The target was glycine cleavage system H protein: MEKDLKFTTSHEWVRDNGDGTVTVGISDHAQGLLGDVVFVDLPEVDDEVTTGEGFSLVESVKAASDIYSPVTGVIVEINEELEDSPELVNEEPYESGWIARIKLSDSSELESLIPSDTYLESLDEE

The starting binder was a 120-residue nanobody: QVQLQESGGGLVQAGGSLRLSCAASGSIRGISRADWDRQAPGKQRELVATITSDGSTNYADSVKGRFTISRDNAKNTVYLQMNSLKPEDTAVYYCNALIILRSGRKEYYWGQGTQVTVSS

Predicted complex (target, then binder):
């Protein structure tokens, strides 16, 4: 599962759904740095996002971190379960802890993202 | 239950025209935005054209000047007029839309696709 994901330097993951949309969340590494997540400020469906733009926010007991969009497109779905269960970001960061689904404006942007193996190697240097 | 249904695909000779339709059915308030994608065998899905609720449009460079997206809000239908067709336009064309439900919620829907084949 994680092997097919792409990543950003700010620790967002991207799953290519194969239908012109992607799913986005934060990595297991990112949730570990944040600690216990208590709130996710979700975007709205129909919001436009640009690669590198903060579009959501995750708050833990002591910190808040922007989530930056890895792609350019339109928010077509959000994980409303996080409104009642933000801890899913900690517990299942790559599964139930997803943040948003984005319809891509330009699928070639996926080629600029960090492959899973390269991302994991970068974490060993920290 | 909301559904999007594409129609209008088929076989046409190069230089010809086709008009695709995408009708939204069910208990809806309207269409917020819609787009047409296409996918040829062995290629990635490509965004072809987009139309927003205010009528603004955008097109892939490969189709500019040849394709026109339009909408009829009274019929909850989106159209793609394809002129000057080329063999490289051969693909399955998919309609996608953010639909405004009666509740006011916006939800994303897609059709099953319609085949367009352009022969030399």
């Amino acid at each position: 599962m994680e092997k097919d994901l792409k990543f950003t330097t700010s620790h967002e993951w991207v799953r290519d759904n194969g239908d012109g949309t992607v799913t986005v969340g934060i990595s297991d590494h990112a949730q570990g740095l944040l600690g216990d997540v208590v709130f996710v400020d979700l975007p709205e469906v129909d919001d436009e996002v640009t690669t590198g733009e903060g579009f959501s926010l995750v708050e833990s007991v002591k910190a808040a971190s922007d989530i930056y969009s890895p792609v350019t497109g339109v928010i077509v779905e959000i994980n409303e379960e996080l409104e009642d269960s933000p801890e899913l970001v900690n517990e299942e960061p790559y599964e139930s802890g997803w943040i948003a689904r984005i319809k891509l404006s330009d699928s070639s942007e996926l080629e600029s993202l960090i492959p899973s193996d390269t991302y994991l190697e970068s974490l060993d240097e920290e | 239950q909301v559904q999007l249904q594409e129609s209008g695909g088929g076989l046409v000779q190069a230089g010809g025209s086709l008009r695709l339709s995408c009708a939204a059915s069910g208990s809806i308030r309207g269409i917020s935005r819609a787009d047409w994608d296409r996918q040829a065998p062995g290629k990635q899905r490509e965004l072809v054209a987009t139309i927003t609720s205010d009528g603004s449009t955008n097109y892939a460079d490969s189709v500019k000047g040849r394709f026109t997206i339009s909408r009829d809000n009274a019929k909850n239908t989106v159209y793609l007029q394809m002129n000057s067709l080329k063999p490289e336009d051969t693909a399955v064309y998919y309609c996608n839309a953010l639909i405004i439900l009666r509740s006011g919620r916006k939800e994303y829907y897609w059709g099953q696709g319609t085949q367009v084949t352009v022969s030399s």

Numbering is sequential along each chain and follows no antibody scheme. All structures and binding effects described here were computed and have yet to be confirmed by experiment.

The site combined the target's acidic D19, D46, E48 and E80 with nonpolar V45, V74 and V76 and basic K103. In the starting binder's CDR1, S32 hydrogen-bonded to target D46, while R33 formed salt bridges with D46 and E48 and lay against V74. Binder D35 and framework D37 paired with target K103. In CDR3, L98 touched target V45, D46 and V76, R105 paired with E80, K106 lay against V45 and paired with D46, and Y108 rested on T21 and V76. Framework R45 and L47 met target D19 and S105, respectively. This design was the first baseline. Mutations below always refer to the binder.

S32G + K106S was a better predicted binder and became the baseline. It gave up both the hydrogen bond and the salt bridge that these positions had made with target D46. Binder Y108, however, left target T21, gained V45 and hydrogen-bonded to D46, while binder L98 lost V45 and V76. The smaller side chains may have let the tyrosine settle differently, although the contacts did not clearly explain the gain.

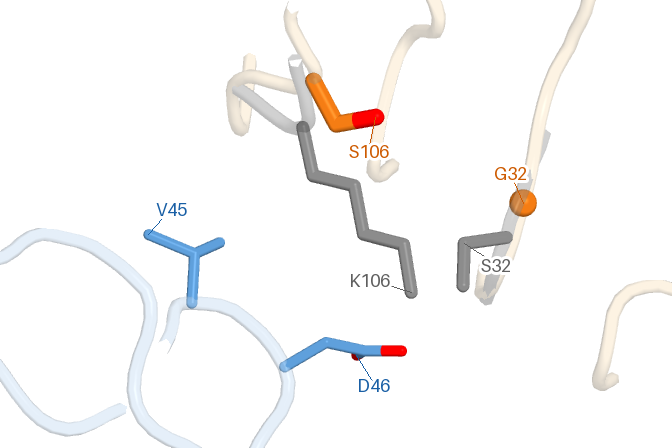
K106S and S32G beside target V45 and D46, with old side chains in gray, new ones in orange and target residues in blue. These views use one predicted model apiece and draw its polar contacts as dashes; a bond that most other predictions lack is treated as absent in the text.

R33L + D35N + R105H ranked far lower in the prediction. No reliable pose emerged. The mutations removed charges that had paired with target D46 and E48, K103, and E80, respectively, which suggested a collective dependence on salt bridges.

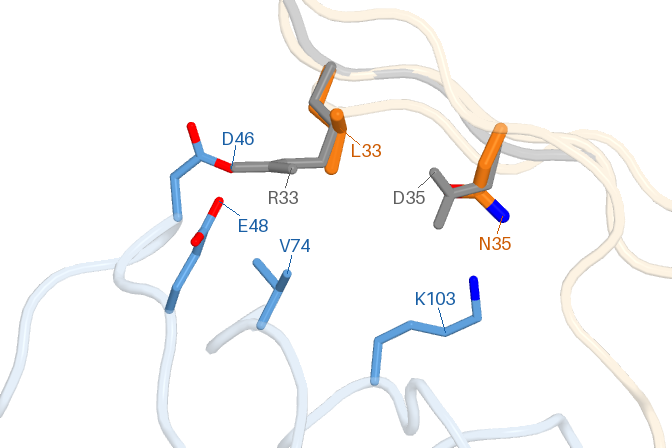
R33L and D35N overlaid on the baseline pose, with target D46, E48, V74 and K103.

R33K + N96G + S106D came out far behind in the prediction. Its placement on the target was uncertain. Lysine preserved the charge at 33, but aspartate at 106 could have been repelled by target D46. Glycine at 96, where asparagine had only grazed target K103, may have loosened CDR3.

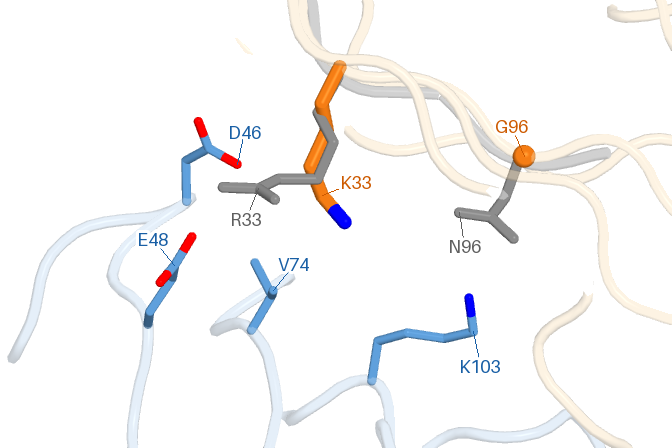
R33K and N96G overlaid on the baseline pose, with target D46, E48, V74 and K103.

For R33G + R105I + Y108G, predicted affinity was much lower. The complex could not be modelled with confidence. The variant lacked both arginines that had engaged the target's acids, as well as the ring that had covered target V45 and V76, so no single loss could be blamed.

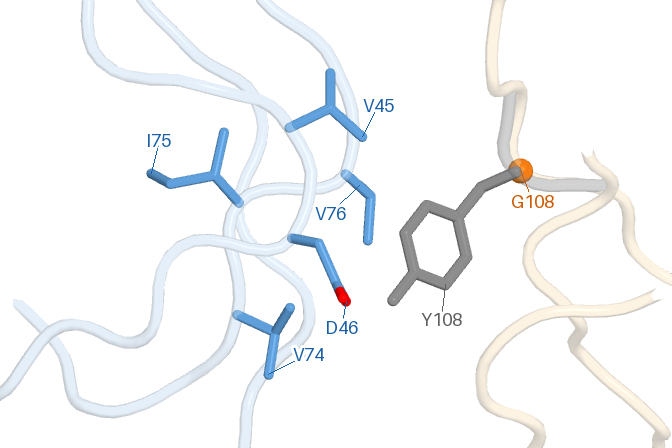
Y108G overlaid on the baseline pose, with target V45, D46, V74, I75 and V76.

R29S + S106K + Y108F ranked higher in the prediction and was carried forward. Position 29 in CDR1 had no stable contact before or after, and the restored K106 only brushed target V45, as serine had. F108 lacked the hydroxyl that had bonded to target D46 but lay against V45, D46, V74 and V76. A fully nonpolar ring plausibly suited these valines, though its effect was not isolated.

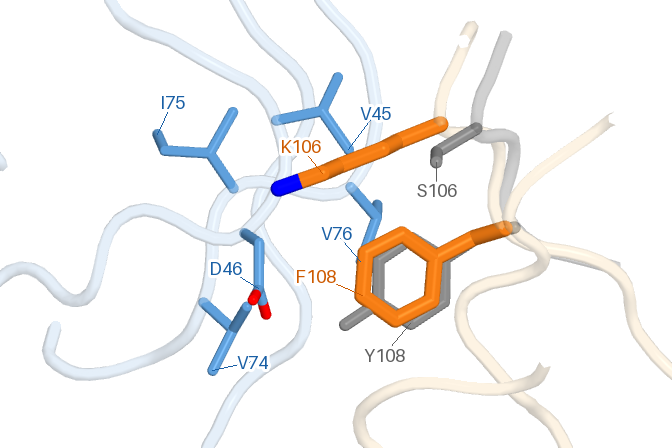
Y108F and S106K, with target V45, D46, V74, I75 and V76.

R33T + R105L + K106Y was a much poorer predicted binder. The pose shifted. T33 hydrogen-bonded to target D46 and still touched V74, but the salt bridges with D46 and E48 were gone, and L105 no longer engaged target E80. Y106 lay against target V45 and D46, and binder L98 regained V45 and V76. These additions apparently could not replace the charge pairs.

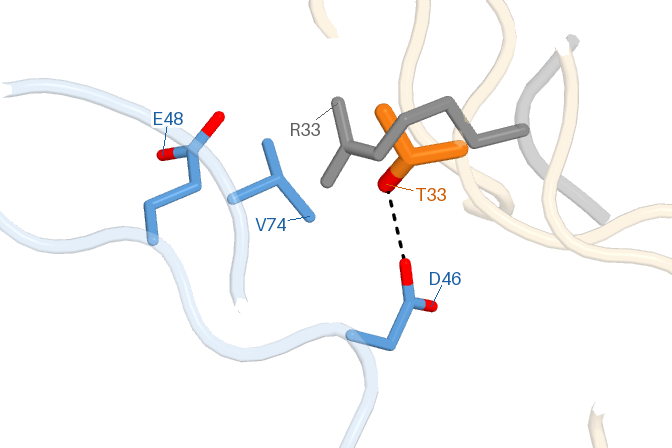
R33T, with target D46, E48 and V74.

With R105A + F108W, predicted affinity was far lower. Alanine lost the salt bridge to target E80, and tryptophan kept target V74 and V76 but not V45 or D46. Binder R33, though unchanged, lost both its acidic partners and came close to the like-charged target K103. The larger ring may have disturbed CDR1, adding to the loss at 105.

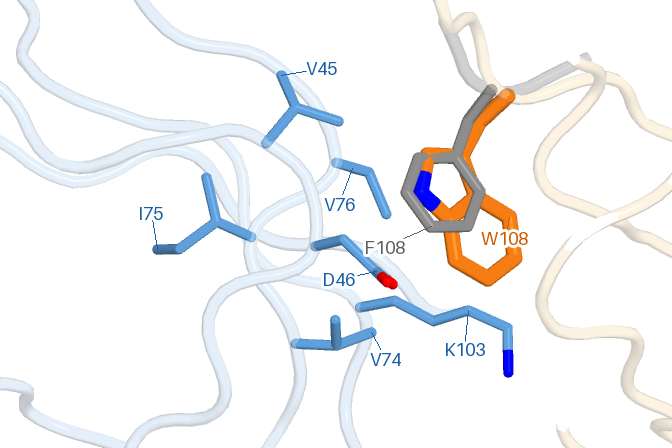
F108W, with target V45, D46, V74, I75, V76 and K103.

N96R + L98V + R105E ranked far below the baseline in the prediction. It yielded no dependable pose. In the baseline arrangement, R96 would have brought a positive charge near target K103, and E105 a negative one near target E80, making repulsion a likely cause. Valine also shortened the side chain that had touched target D46.

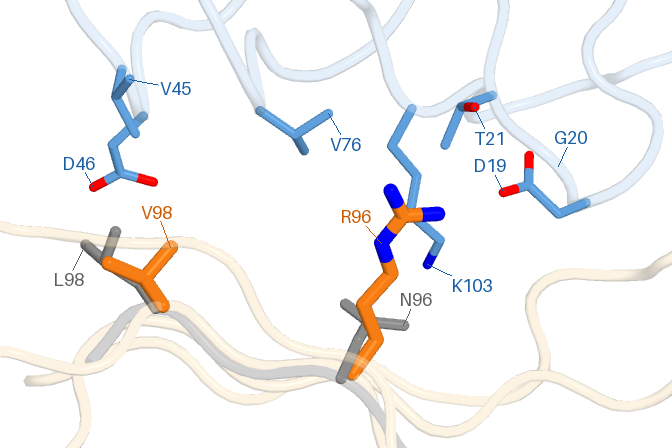
N96R and L98V overlaid on the baseline pose, with target D19, G20, T21, V45, D46, V76 and K103.

G32S + L98I + R105K came out ahead in the prediction and became the baseline. S32 recovered its hydrogen bond to target D46, I98 touched V45 as well as D46, and K105 preserved the salt bridge to E80. Binder K106 now lay against target V45 and paired with D46, while binder F108 lost V45 and V74 and rested on V76 and K103. Fuller engagement of target V45 and D46 probably accounted for the gain.

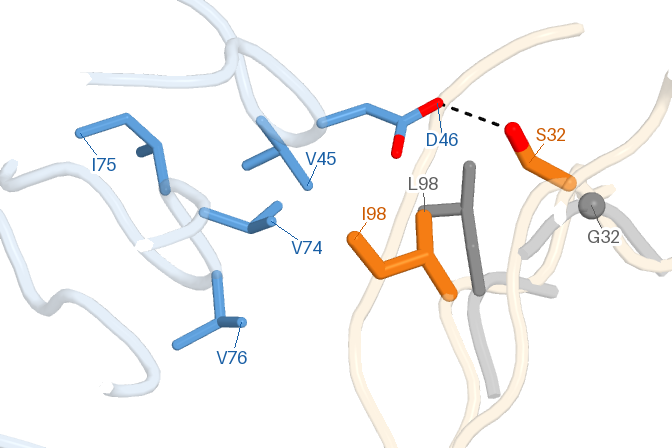
L98I and G32S, with target V45, D46, V74, I75 and V76.

S32V + K105L + F108Y was a far poorer predicted binder. Valine touched target D46 but could not hydrogen-bond through its side chain, and leucine gave up the pairing with target E80. Y108 kept target V76 but left K103, as did binder W110, while binder N96 switched to a hydrogen bond with that lysine. As in earlier variants, a steep drop accompanied the loss of positive charge at 105.

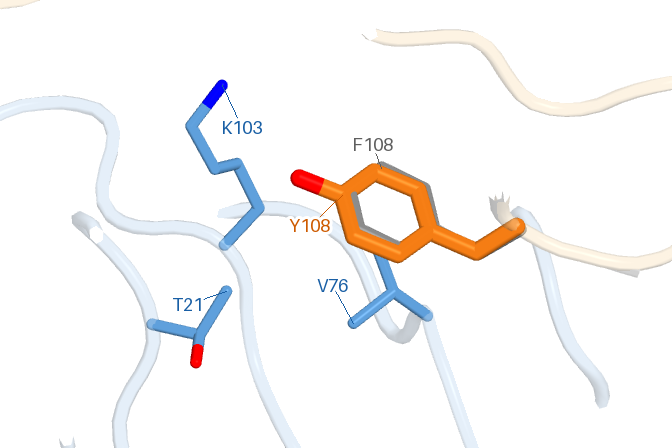
F108Y, with target T21, V76 and K103.

D35S + F108Y ranked about level with the baseline in the prediction and was not kept. S35 lost the salt bridge to target K103, and Y108 again rested on V76 alone. New hydrogen bonds, from binder N96 to target K103 and from binder R33 to the backbone of target D46, may have compensated. Neither the acid at 35 nor phenylalanine at 108 appeared indispensable.

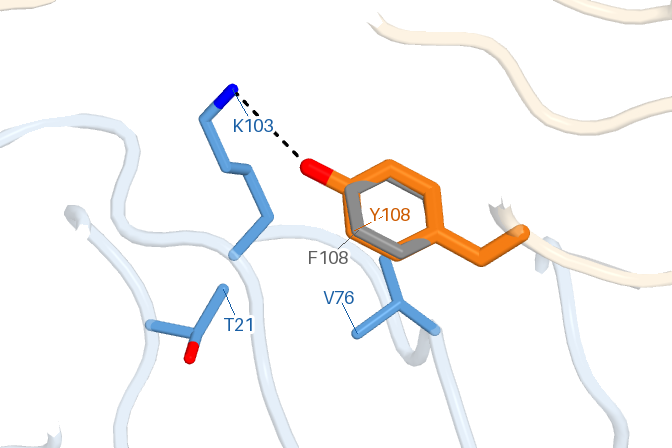
F108Y, with target T21, V76 and K103.

R33K + K105R left predicted affinity essentially unchanged, and the baseline stood. K33 retained the salt bridges with target D46 and E48 and the contact with V74, and added a hydrogen bond to the D46 backbone. R105 still paired with target E80. In this setting, charge seemed to matter more than which basic residue supplied it.

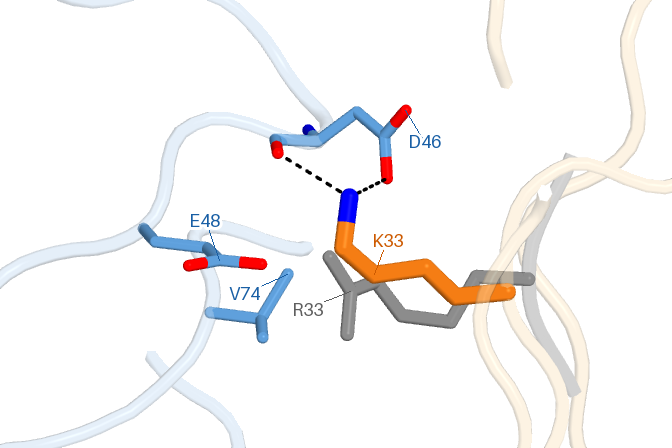
R33K, with target D46, E48 and V74.

S32D + I98T came out well behind in the prediction. No trustworthy pose was obtained. Aspartate put a negative charge where serine had hydrogen-bonded to target D46, and threonine made the side chain against target V45 smaller and more polar. Either could have destabilized this part of the interface.

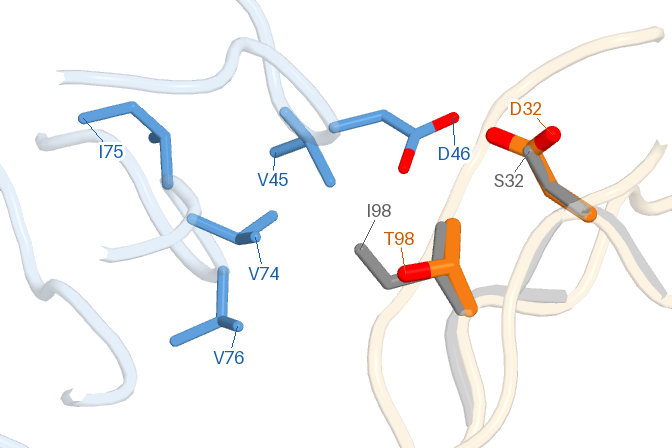
I98T and S32D overlaid on the baseline pose, with target V45, D46, V74, I75 and V76.

K105R + E107N + F108Y ranked much lower in the prediction. R105 kept the salt bridge to target E80, and binder position 107 had no stable contact in either form. Binder N96, Y108 and W110 no longer rested on target K103, and W110 also left target D19. Because K105R and F108Y had each appeared in a neutral variant, E107N or the combination may have been responsible, but the contacts did not explain the size of the drop.

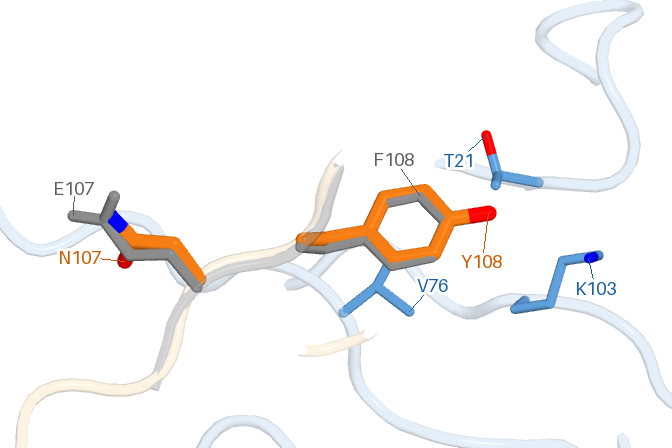
F108Y and E107N, with target T21, V76 and K103.

For S32R + R33K + F108I, predicted affinity was much lower. R32 formed a salt bridge with target D46, but K33 now only skimmed D46, E48 and V74. I108 kept target V76 and lost K103. Since lysine had paired well at 33 before, the bulky neighboring arginine may have displaced it, and the missing ring may have added to the cost.

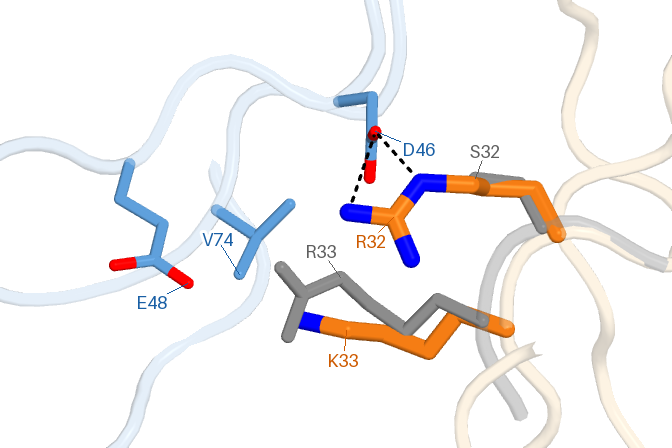
R33K and S32R, with target D46, E48 and V74.

R33Y + D35E + I98Q was a much poorer predicted binder. Its binding mode was unresolved. Tyrosine could not reproduce the salt bridges with target D46 and E48, glutamate lengthened the partner of target K103, and glutamine brought a polar group to the position facing target V45.

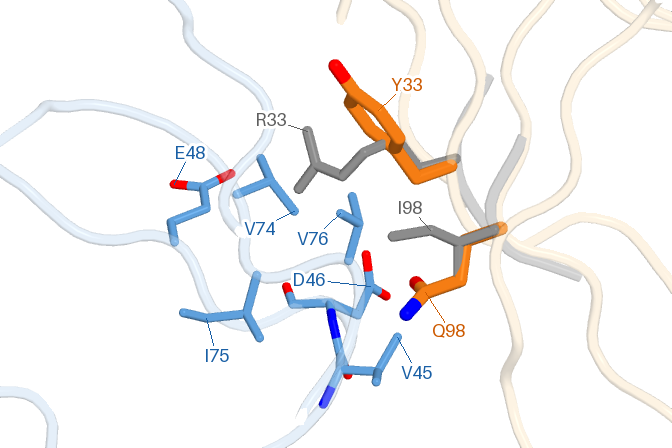
I98Q and R33Y overlaid on the baseline pose, with target V45, D46, E48, V74, I75 and V76.

S32Y + N96K + I98V fell far behind in the prediction. The model gave no reliable placement. Tyrosine may have crowded target D46, lysine at 96 may have repelled target K103, and valine offered less surface to target V45.

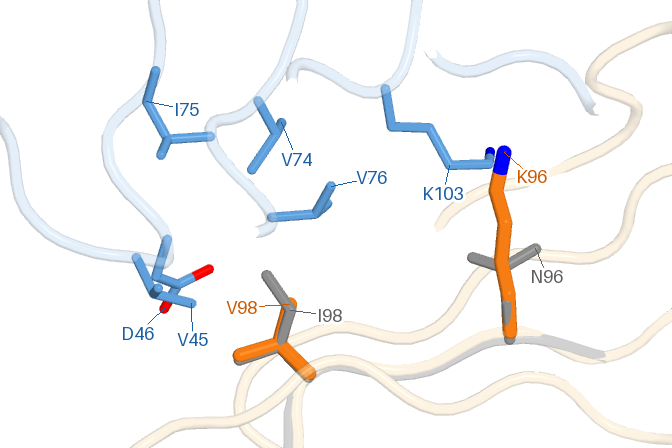
I98V and N96K overlaid on the baseline pose, with target V45, D46, V74, I75, V76 and K103.

K106S + F108L ranked far lower in the prediction. S106 kept target V45 but lost the salt bridge to D46, and L108 kept V76 but lost K103. Serine at 106 had been part of an earlier improvement, so either the aromatic ring mattered more or the lysine had become important once it paired with D46 again.

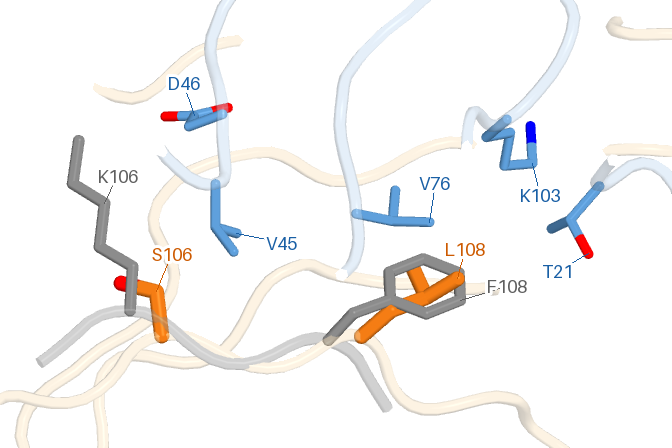
F108L and K106S, with target T21, V45, D46, V76 and K103.

The best design was the baseline established by G32S + L98I + R105K: QVQLQESGGGLVQAGGSLRLSCAASGSISGISRADWDRQAPGKQRELVATITSDGSTNYADSVKGRFTISRDNAKNTVYLQMNSLKPEDTAVYYCNAIIILRSGKKEFYWGQGTQVTVSS

It differed from the start by R29S + L98I + R105K + Y108F, positions 32 and 106 having reverted. It was a far better predicted binder than the starting nanobody, and its interface was modelled with confidence.

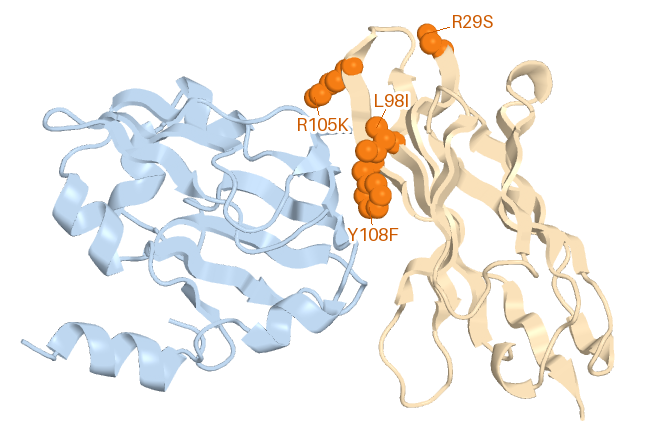
The final complex, with the target in pale blue, the binder in pale orange and side chains that differ from the start as orange spheres.

Although no mutation was tested alone, the predictions consistently favored arginine or lysine at binder position 33, facing target D46 and E48, and at 105, facing target E80. Every variant without a basic residue at either position ranked far lower. Around target V45 and D46, they favored a small residue at 32, leucine or isoleucine at 98, and lysine at 106, although serine served there in one setting. Over target V76, they favored phenylalanine at 108, with tyrosine sometimes tolerated. Target K103 was met by binder D35, D37, N96 and W110, of which D35 appeared replaceable.

The predictions disfavored variants with acids at binder positions 32, 105 or 106, bases at 96, bulky residues at 32, smaller or polar residues at 98, and tryptophan or nonaromatic residues at 108. Overall, they favored positive charges on the target's acids, nonpolar side chains of moderate size on its valines, and no added positive charge beside its K103.